Recognition of a PqqD family protein by a nanobody

The target was a PqqD family protein from Actinomycetaceae, possibly a single domain of it. Its site comprised a strand, a short loop and neighbouring helices bearing both hydrophobic and polar side chains.

Target sequence: MFSRKKNTGGVEGLKLSPSVSVIEGEQGTVLFDARRGEYYQVNELGLLIVRALAEGEDFASIVNRIVAAYEVTPQTATEDVTNFLLQVKDLGVVE

Starting nanobody: DVQLQASGGGSVQAGGSLRLSCVASQNVSSFNEYGWYRQVPGSQRERVALISSILINYAGSVEGRFTISRDNAKNSIYLQMNNLKPEDSAVYYCRATGRSSYWGQGTQVTVSS

Here is the predicted structure of the unmutated complex.
């Protein structure tokens, strides 16, 4: 049962926190939150989502981009984006 | 109902290592995020490490010394703690988050100088 969480309304309209930046280094790319002094390791999917948010893309556009870039269904992409956005909202990375 | 059992705590001298384990009583694939938190008496629980399929995060005070991991076949998550310091002494709790959050019972870590 997928409940409904239907809390996709809780993740639409989110934007990257102004305190968060993407840092590229020799060991890969991480997010840095200057307000909290914390680093976040994300995989390629996480980086795609964060950069899309920084470019002002909405939820539906991010999902469509992921479907086009990966071998996943729209339902799987929606679940992955929703879960990631809820996680990083709780951490203060997006708001 | 989900039960999380944390173990692996103990006493160790500064510079030593411990490995904490947390075993879930039910299917761990039901959760989006797992974490380790710690608490000293008189303080709020603080995040130590988080892991999901997309993201790993560590508190700055443990970065480079602690490693979170999971083994879905064993319904378990782990915290490898290296180069332990006295300020790492605390009760450590694991947490699993999905639709709701669930906490394990704590395991005591005591680091002596």
């Amino acid at each position: 049962m997928f409940s409904r969480k239907k809390n996709t309304g809780g993740v639409e309209g989110l934007k990257l926190s102004p305190s968060v930046s993407v840092i590229e280094g020799e060991q890969g790319t991480v997010l840095f939150d200057a307000r909290r002094g914390e680093y976040y390791q994300v995989n390629e999917l996480g980086l795609l989502i964060v950069r899309a948010l920084a470019e002002g893309e909405d939820f539906a556009s991010i999902v469509n981009r992921i479907v086009a870039a990966y071998e996943v269904t729209p339902q799987t992409a929606t679940e992955d984006v929703t879960n990631f956005l809820l996680q990083v909202k709780d951490l203060g990375v997006v708001e | 109902d989900v039960q999380l059992q944390a173990s692996g705590g103990g006493s160790v001298q500064a510079g030593g290592s411990l490995r904490l384990s947390c075993v879930a009583s039910q299917n761990v694939s039901s959760f989006n995020e797992y974490g380790w938190y710690r608490q000293v008496p008189g303080s709020q629980r603080e995040r130590v490490a988080l892991i999901s399929s997309i993201l790993i995060n560590y508190a700055g005070s443990v970065e480079g010394r602690f490693t979170i991991s999971r083994d879905n076949a064993k319904n378990s998550i782990y915290l490898q703690m290296n180069n332990l310091k006295p300020e790492d002494s605390a009760v450590y709790y694991c947490r699993a988050t999905g639709r709701s959050s669930y906490w394990g019972q704590g395991t005591q870590v005591t680091v002596s100088s």

Numbering runs sequentially along each chain, not by an antibody scheme. All structures and binding effects were computed, so they are plausible estimates rather than measurements. Each variant was built on, and compared with, the best design so far, called the parent.

In the starting binder, Glu33 hydrogen-bonded to target Gln87, Leu50 lay against target Leu91, and Arg99 sat near the like-charged target Lys5. For Glu33→Asp/Leu50→Ala/Arg99→Ala, the predicted verdict was neutral. The hydrogen bond vanished and the Leu91 contact faded, perhaps offset by relief of charge repulsion. The parent was retained.

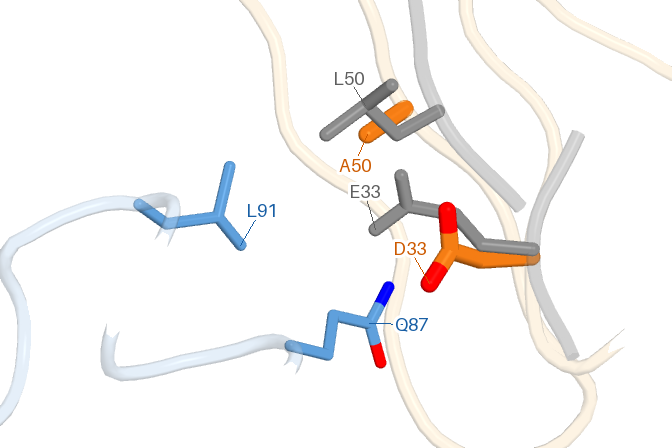
Glu33→Asp/Leu50→Ala beside target Gln87 and Leu91, with old side chains gray, new ones orange and target residues blue. Each close-up shows one of several predicted models, with close polar atoms joined by dashes; a bond that most other predictions lack is treated as absent in the text.

Asn32→Glu/Glu33→Asn/Leu55→Glu altered the hydrogen-bond partners of target Asn83 and Gln87, and a CDR2 leucine nestled among target Tyr40, Val42, Phe84, Gln87 and Leu91. Predicted affinity went down sharply. No reliable pose emerged, though burying a carboxylate among hydrophobic groups would probably be costly.

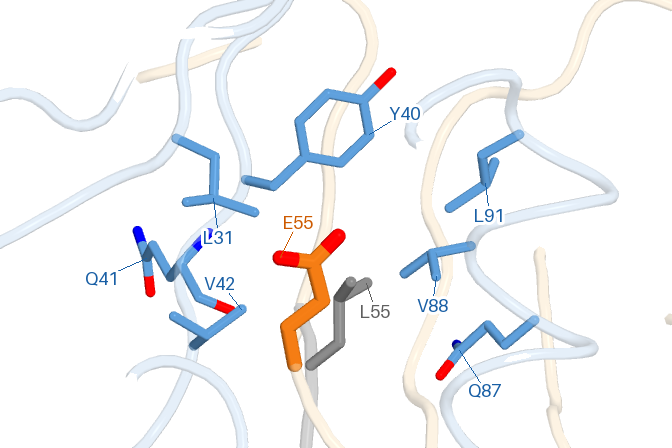
Leu55→Glu, laid onto the parent's pose, near target Tyr40, Val42 and Leu91.

Asn32→Ile/Ile54→Met/Arg99→Asp replaced the residues beside target Asn83 and Lys5, plus a CDR2 isoleucine touching target Asn43, Leu45 and Phe84. With these changes, the binder was expected to outbind the parent, and it became the new parent. Met54 kept the backbone hydrogen bond to target Asn43 and also reached Gly46 and Asp80. Ile32 rested on target Asn83, and Asp99 grazed target Arg4. Fuller packing and reduced repulsion may both have helped.

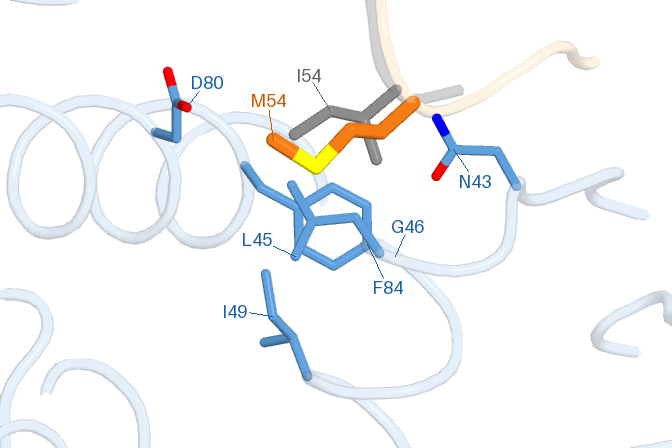
Ile54→Met among target Asn43, Leu45, Gly46, Asp80 and Phe84.

Tyr34→Leu/Met54→Asp changed a CDR1 residue without steady target contact and the newly installed methionine. Carrying both, the modelled complex appeared far less stable. Asp54 added a hydrogen bond to target Asn43 but lost Leu45, Gly46 and Asp80, suggesting that a short, charged group suited this largely hydrophobic pocket poorly.

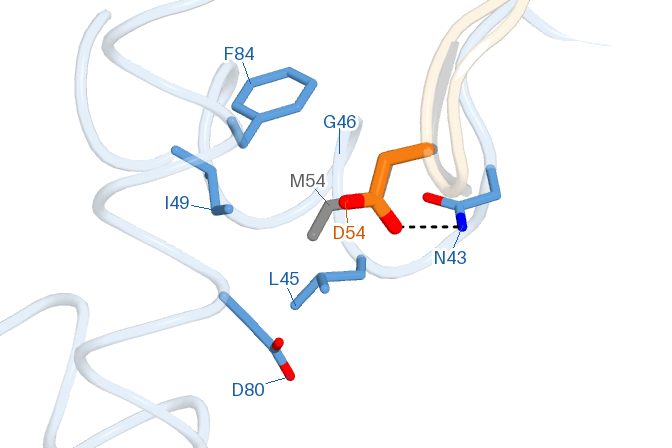
Met54→Asp among target Asn43, Leu45, Asp80 and Phe84.

Binder Ile32 touched target Asn83, while Leu55 covered the target's hydrophobic patch around Val42. The predicted affinity of the Ile32→Gln/Leu55→His variant was much lower. It could not be placed with confidence, possibly because the patch disfavored a polar ring.

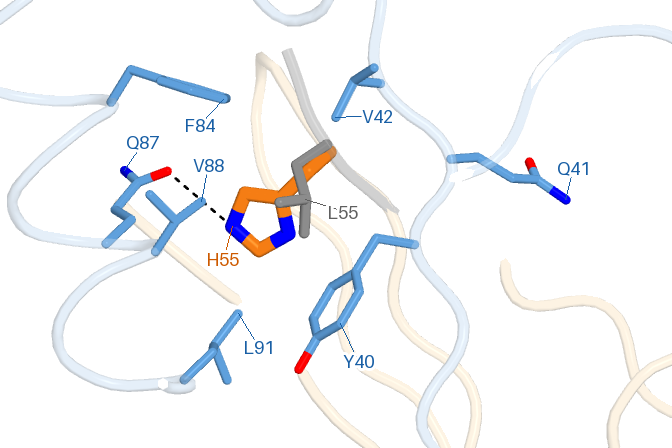
Leu55→His beside target Tyr40, Val42, Phe84 and Leu91.

Binder Glu33 hydrogen-bonded to target Gln87, and Ser53 bonded through its backbone to target Asn43. When Glu33→Phe/Ser53→Thr was introduced, computed binding declined steeply. Thr53 kept its bond, whereas Phe33 merely leaned on Gln87. Asp33 had lost the same hydrogen bond in a neutral variant, so aromatic bulk or threonine's branching may have mattered more.

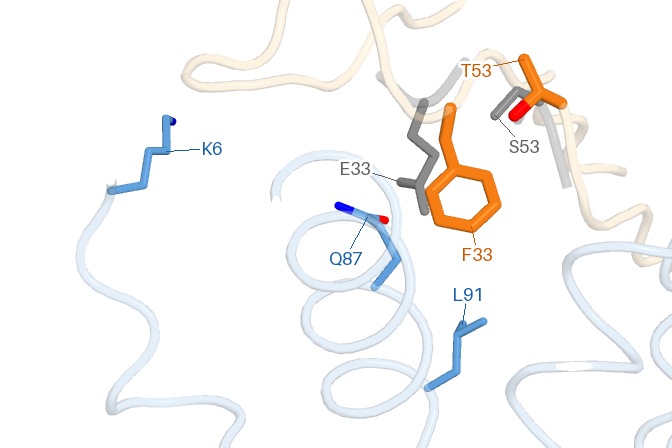
Glu33→Phe/Ser53→Thr with target Lys6, Gln87 and Leu91.

Ser52→Asn/Ile56→Leu/Arg95→Ile involved a serine hydrogen-bonded to target Gln87, an isoleucine paired backbone to backbone with target Gln41, and a CDR3 arginine without lasting contact. The predicted verdict was strongly unfavorable. With no dependable pose, the contacts offered no explanation.

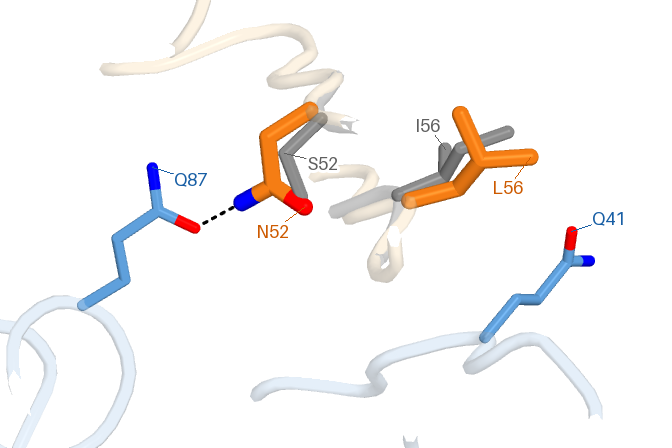
Ser52→Asn/Ile56→Leu near target Gln41 and Gln87.

Binder Ile56 also packed against target Gln41, while Tyr58 brushed the target strand and Gly98 brushed target Arg4. Under Ile56→Val/Tyr58→Phe/Gly98→Leu, predicted affinity held steady, and the parent stayed. Val56 lost the packing but preserved the backbone bond, apparently the more important interaction. Phe58 remained peripheral, and Leu98 made no steady contact.

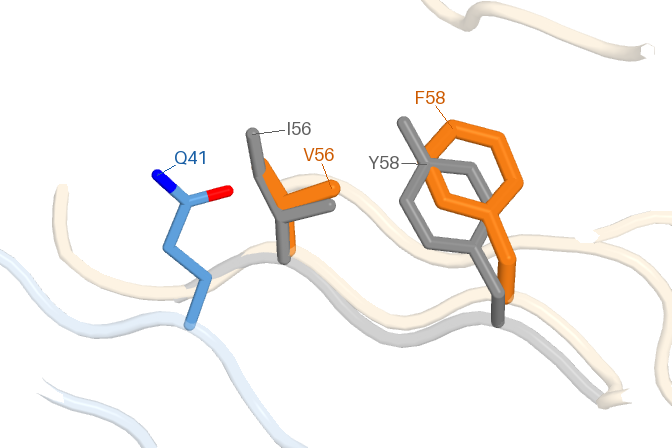
Ile56→Val/Tyr58→Phe beside target Gln41.

Ile56→Tyr/Asp99→Leu replaced the partner of target Gln41 and the aspartate grazing target Arg4. With this pair included, the binder was expected to underperform the parent. Tyr56 gained a hydrogen bond to Gln41, while Leu99 lost touch with Arg4. The ring's bulk or the missing negative charge may have outweighed the extra bond.

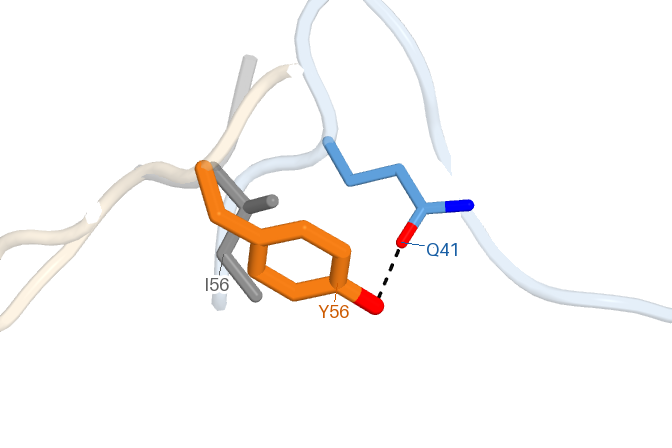
Ile56→Tyr beside target Gln41.

Binder Ser53 offered only its backbone bond to target Asn43, and Leu55 occupied the hydrophobic patch. Carrying Ser53→Lys/Leu55→Met, the modelled complex appeared more stable, and both changes were kept. Lys53 added a salt bridge to target Asp80, while Met55 held target Tyr40, Val42 and Leu91 and traded Phe84 for Gln87. The charge pair was a plausible cause, although neither change was tested alone.

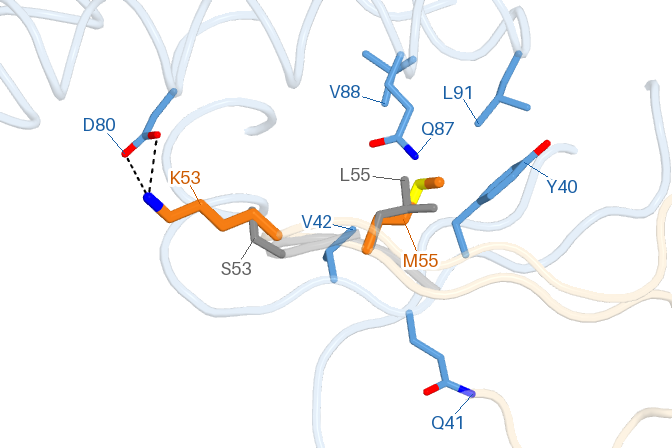
Ser53→Lys/Leu55→Met with target Tyr40, Val42, Asp80, Gln87 and Leu91.

In this parent, Ile32 touched target Asn83, and Met54 reached as far as target Ile49. The predicted affinity of the Ile32→Val/Met54→Leu variant was lower. Val32 still met Asn83, but Leu54 fell short of target Ile49 and Asp80, even as Met55 picked up target Phe84. Either shorter side chain might have loosened the fit.

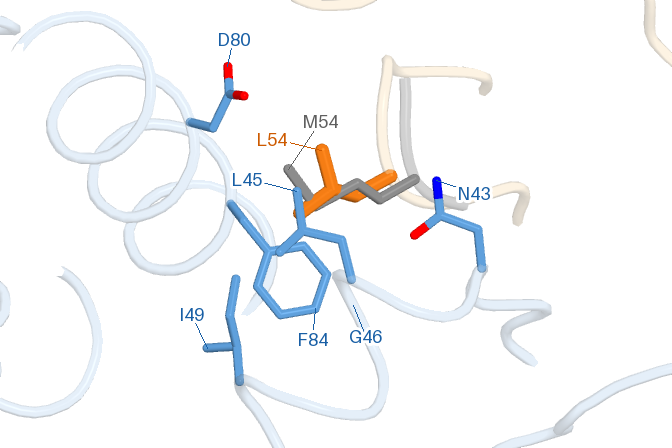
Met54→Leu among target Leu45, Ile49, Asp80 and Phe84.

Binder Tyr34 in CDR1, and Thr97 and Ser100 in CDR3, had no steady target contact. When Tyr34→Leu/Thr97→Val/Ser100→Asn was introduced, computed binding improved, giving a new parent. None of the replacements engaged the target, but Ile32 gained contact with target Gln87, so the effect may have been indirect, through loop shape. The presence of Leu34 here also suggested that Asp54 had caused the earlier Tyr34→Leu/Met54→Asp loss.

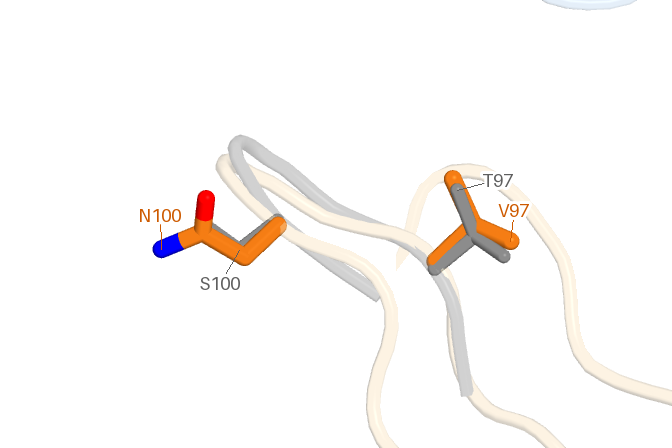
Thr97→Val/Ser100→Asn, with no target residue near enough to draw.

Binder Ile32 now lay across target Asn83, Leu86 and Gln87, Met54 filled its pocket, and Asn57 hydrogen-bonded to target Glu38 and the Tyr39 backbone. For Ile32→Met/Met54→Ser/Asn57→Trp, the predicted verdict was strongly unfavorable. No trustworthy pose resulted. Serine presumably underfilled the pocket, and tryptophan was unlikely to reproduce the amide's bonds.

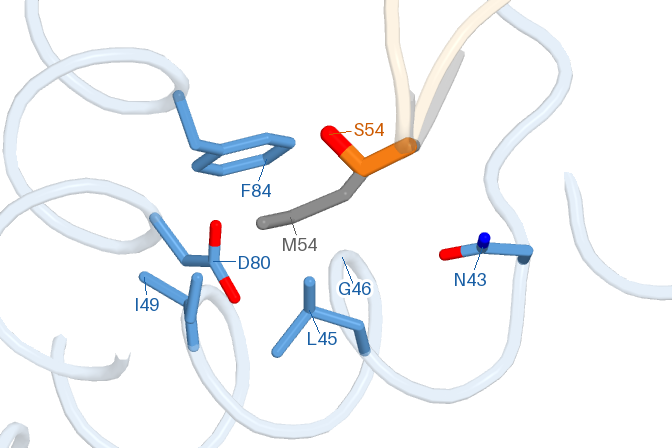
Met54→Ser among target Leu45, Ile49, Asp80 and Phe84.

Leu50→Val/Met54→Tyr/Met55→Ser changed a leucine skimming target Leu91 and the methionines in the pocket and patch. Predicted affinity went down greatly. The binding mode was uncertain, but a rigid ring may have crowded the pocket while serine left the patch uncovered.

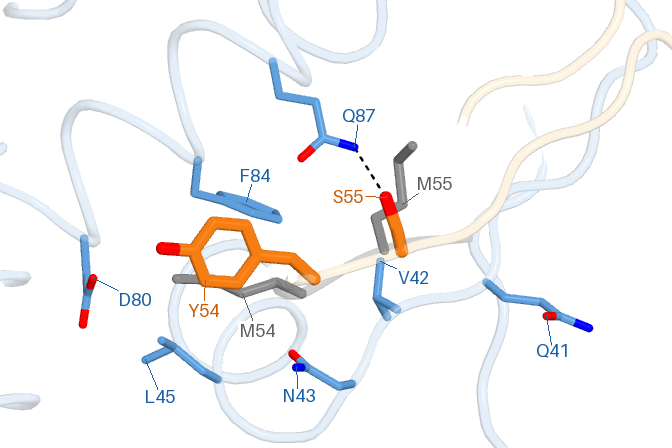
Met54→Tyr/Met55→Ser near target Val42, Leu45, Phe84 and Gln87.

Met54→Leu/Met55→Leu exchanged the same pocket and patch residues for branched ones. The binder was expected to track the parent closely, and the parent was retained. Leu54 gave up target Ile49 and Asp80, while Leu55 added target Phe84. Either that contact compensated, or Val32 had been the greater liability in Ile32→Val/Met54→Leu.

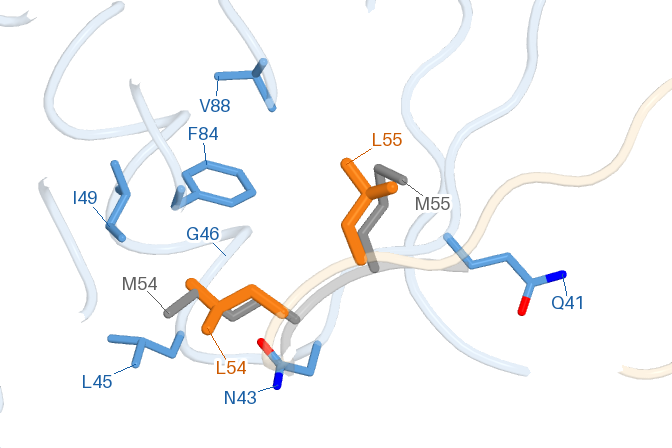
Met54→Leu/Met55→Leu near target Leu45, Ile49, Phe84 and Val88.

Binder Ile32 rested on the target helix, Ile56 paired with target Gln41, and Tyr58 lightly met target Glu38 and Gln41. Carrying Ile32→Thr/Ile56→Tyr/Tyr58→Leu, the modelled complex appeared much less stable. Tyr56 kept the backbone bond, but Thr32 lost target Leu86 and Gln87, and binder Glu33 no longer packed against Gln87. A weaker hold on the helix probably contributed, though Tyr56 had also featured in an earlier decline.

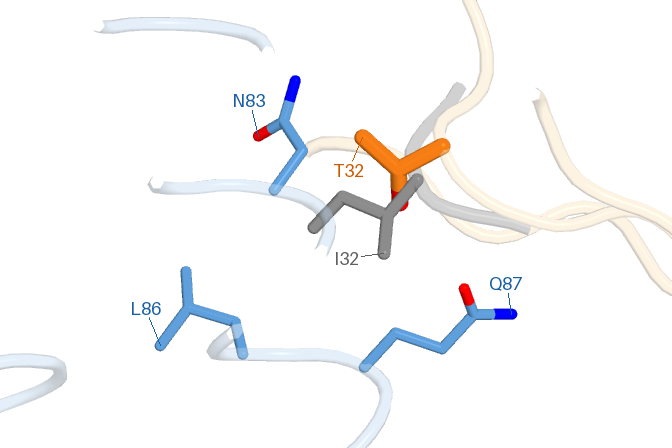
Ile32→Thr beside target Asn83, Leu86 and Gln87.

Ser52→Arg/Met54→Ala/Asn57→Ile replaced a hydrogen-bond partner of target Gln87, the pocket methionine, and the amide bonded to target Glu38 and Tyr39. This variant's predicted affinity was far lower. No convincing pose was found, plausibly because pocket filling and polar anchoring were removed together.

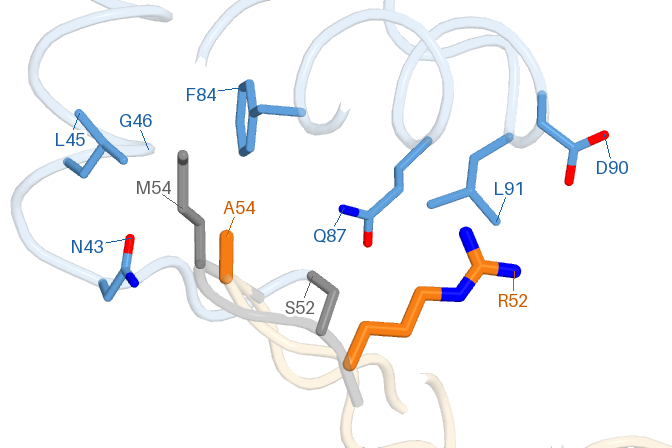
Ser52→Arg/Met54→Ala near target Asn43, Leu45, Phe84 and Gln87.

The best design overall carried Asn32→Ile/Tyr34→Leu/Ser53→Lys/Ile54→Met/Leu55→Met/Thr97→Val/Arg99→Asp/Ser100→Asn. It was predicted to bind far better than the starting nanobody, through a confidently modelled interface.

Final sequence: DVQLQASGGGSVQAGGSLRLSCVASQNVSSFIELGWYRQVPGSQRERVALISKMMINYAGSVEGRFTISRDNAKNSIYLQMNNLKPEDSAVYYCRAVGDNSYWGQGTQVTVSS

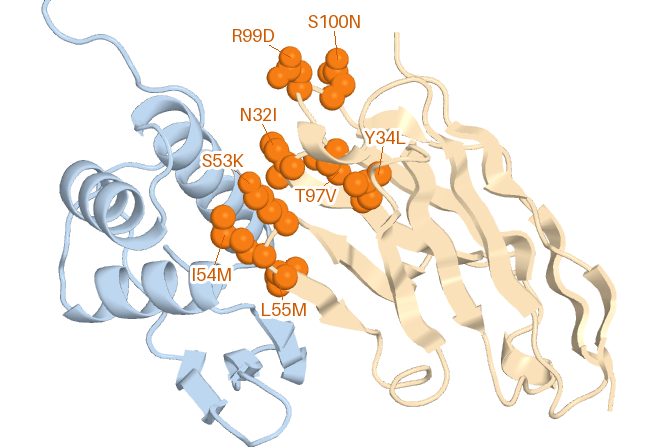
The whole final complex, with the target pale blue, the binder pale orange and side chains that differ from the start as orange spheres.

The predictions favored a binder whose CDR2 carried the interface, with backbone hydrogen bonds from positions 53, 54 and 56 to target Asn43 and Gln41. Positions 54 and 55 called for medium-sized, nonaromatic hydrophobic side chains, one in the target's Leu45, Ile49 and Phe84 pocket and the other on its Tyr40, Val42 and Leu91 patch. Paired methionines and paired leucines served about equally. Around this core, the favored design set Lys53 against target Asp80, Ile32 on the target helix, Glu33 and Ser52 at target Gln87, and Asn57 and framework Arg47 at target Glu38.

The predictions disfavored variants with charged, small polar or aromatic residues at binder position 54 or 55, alanine at 54, tyrosine at 56, or larger replacements for Ser52. Because every change came with others, these preferences remained inferences from combinations.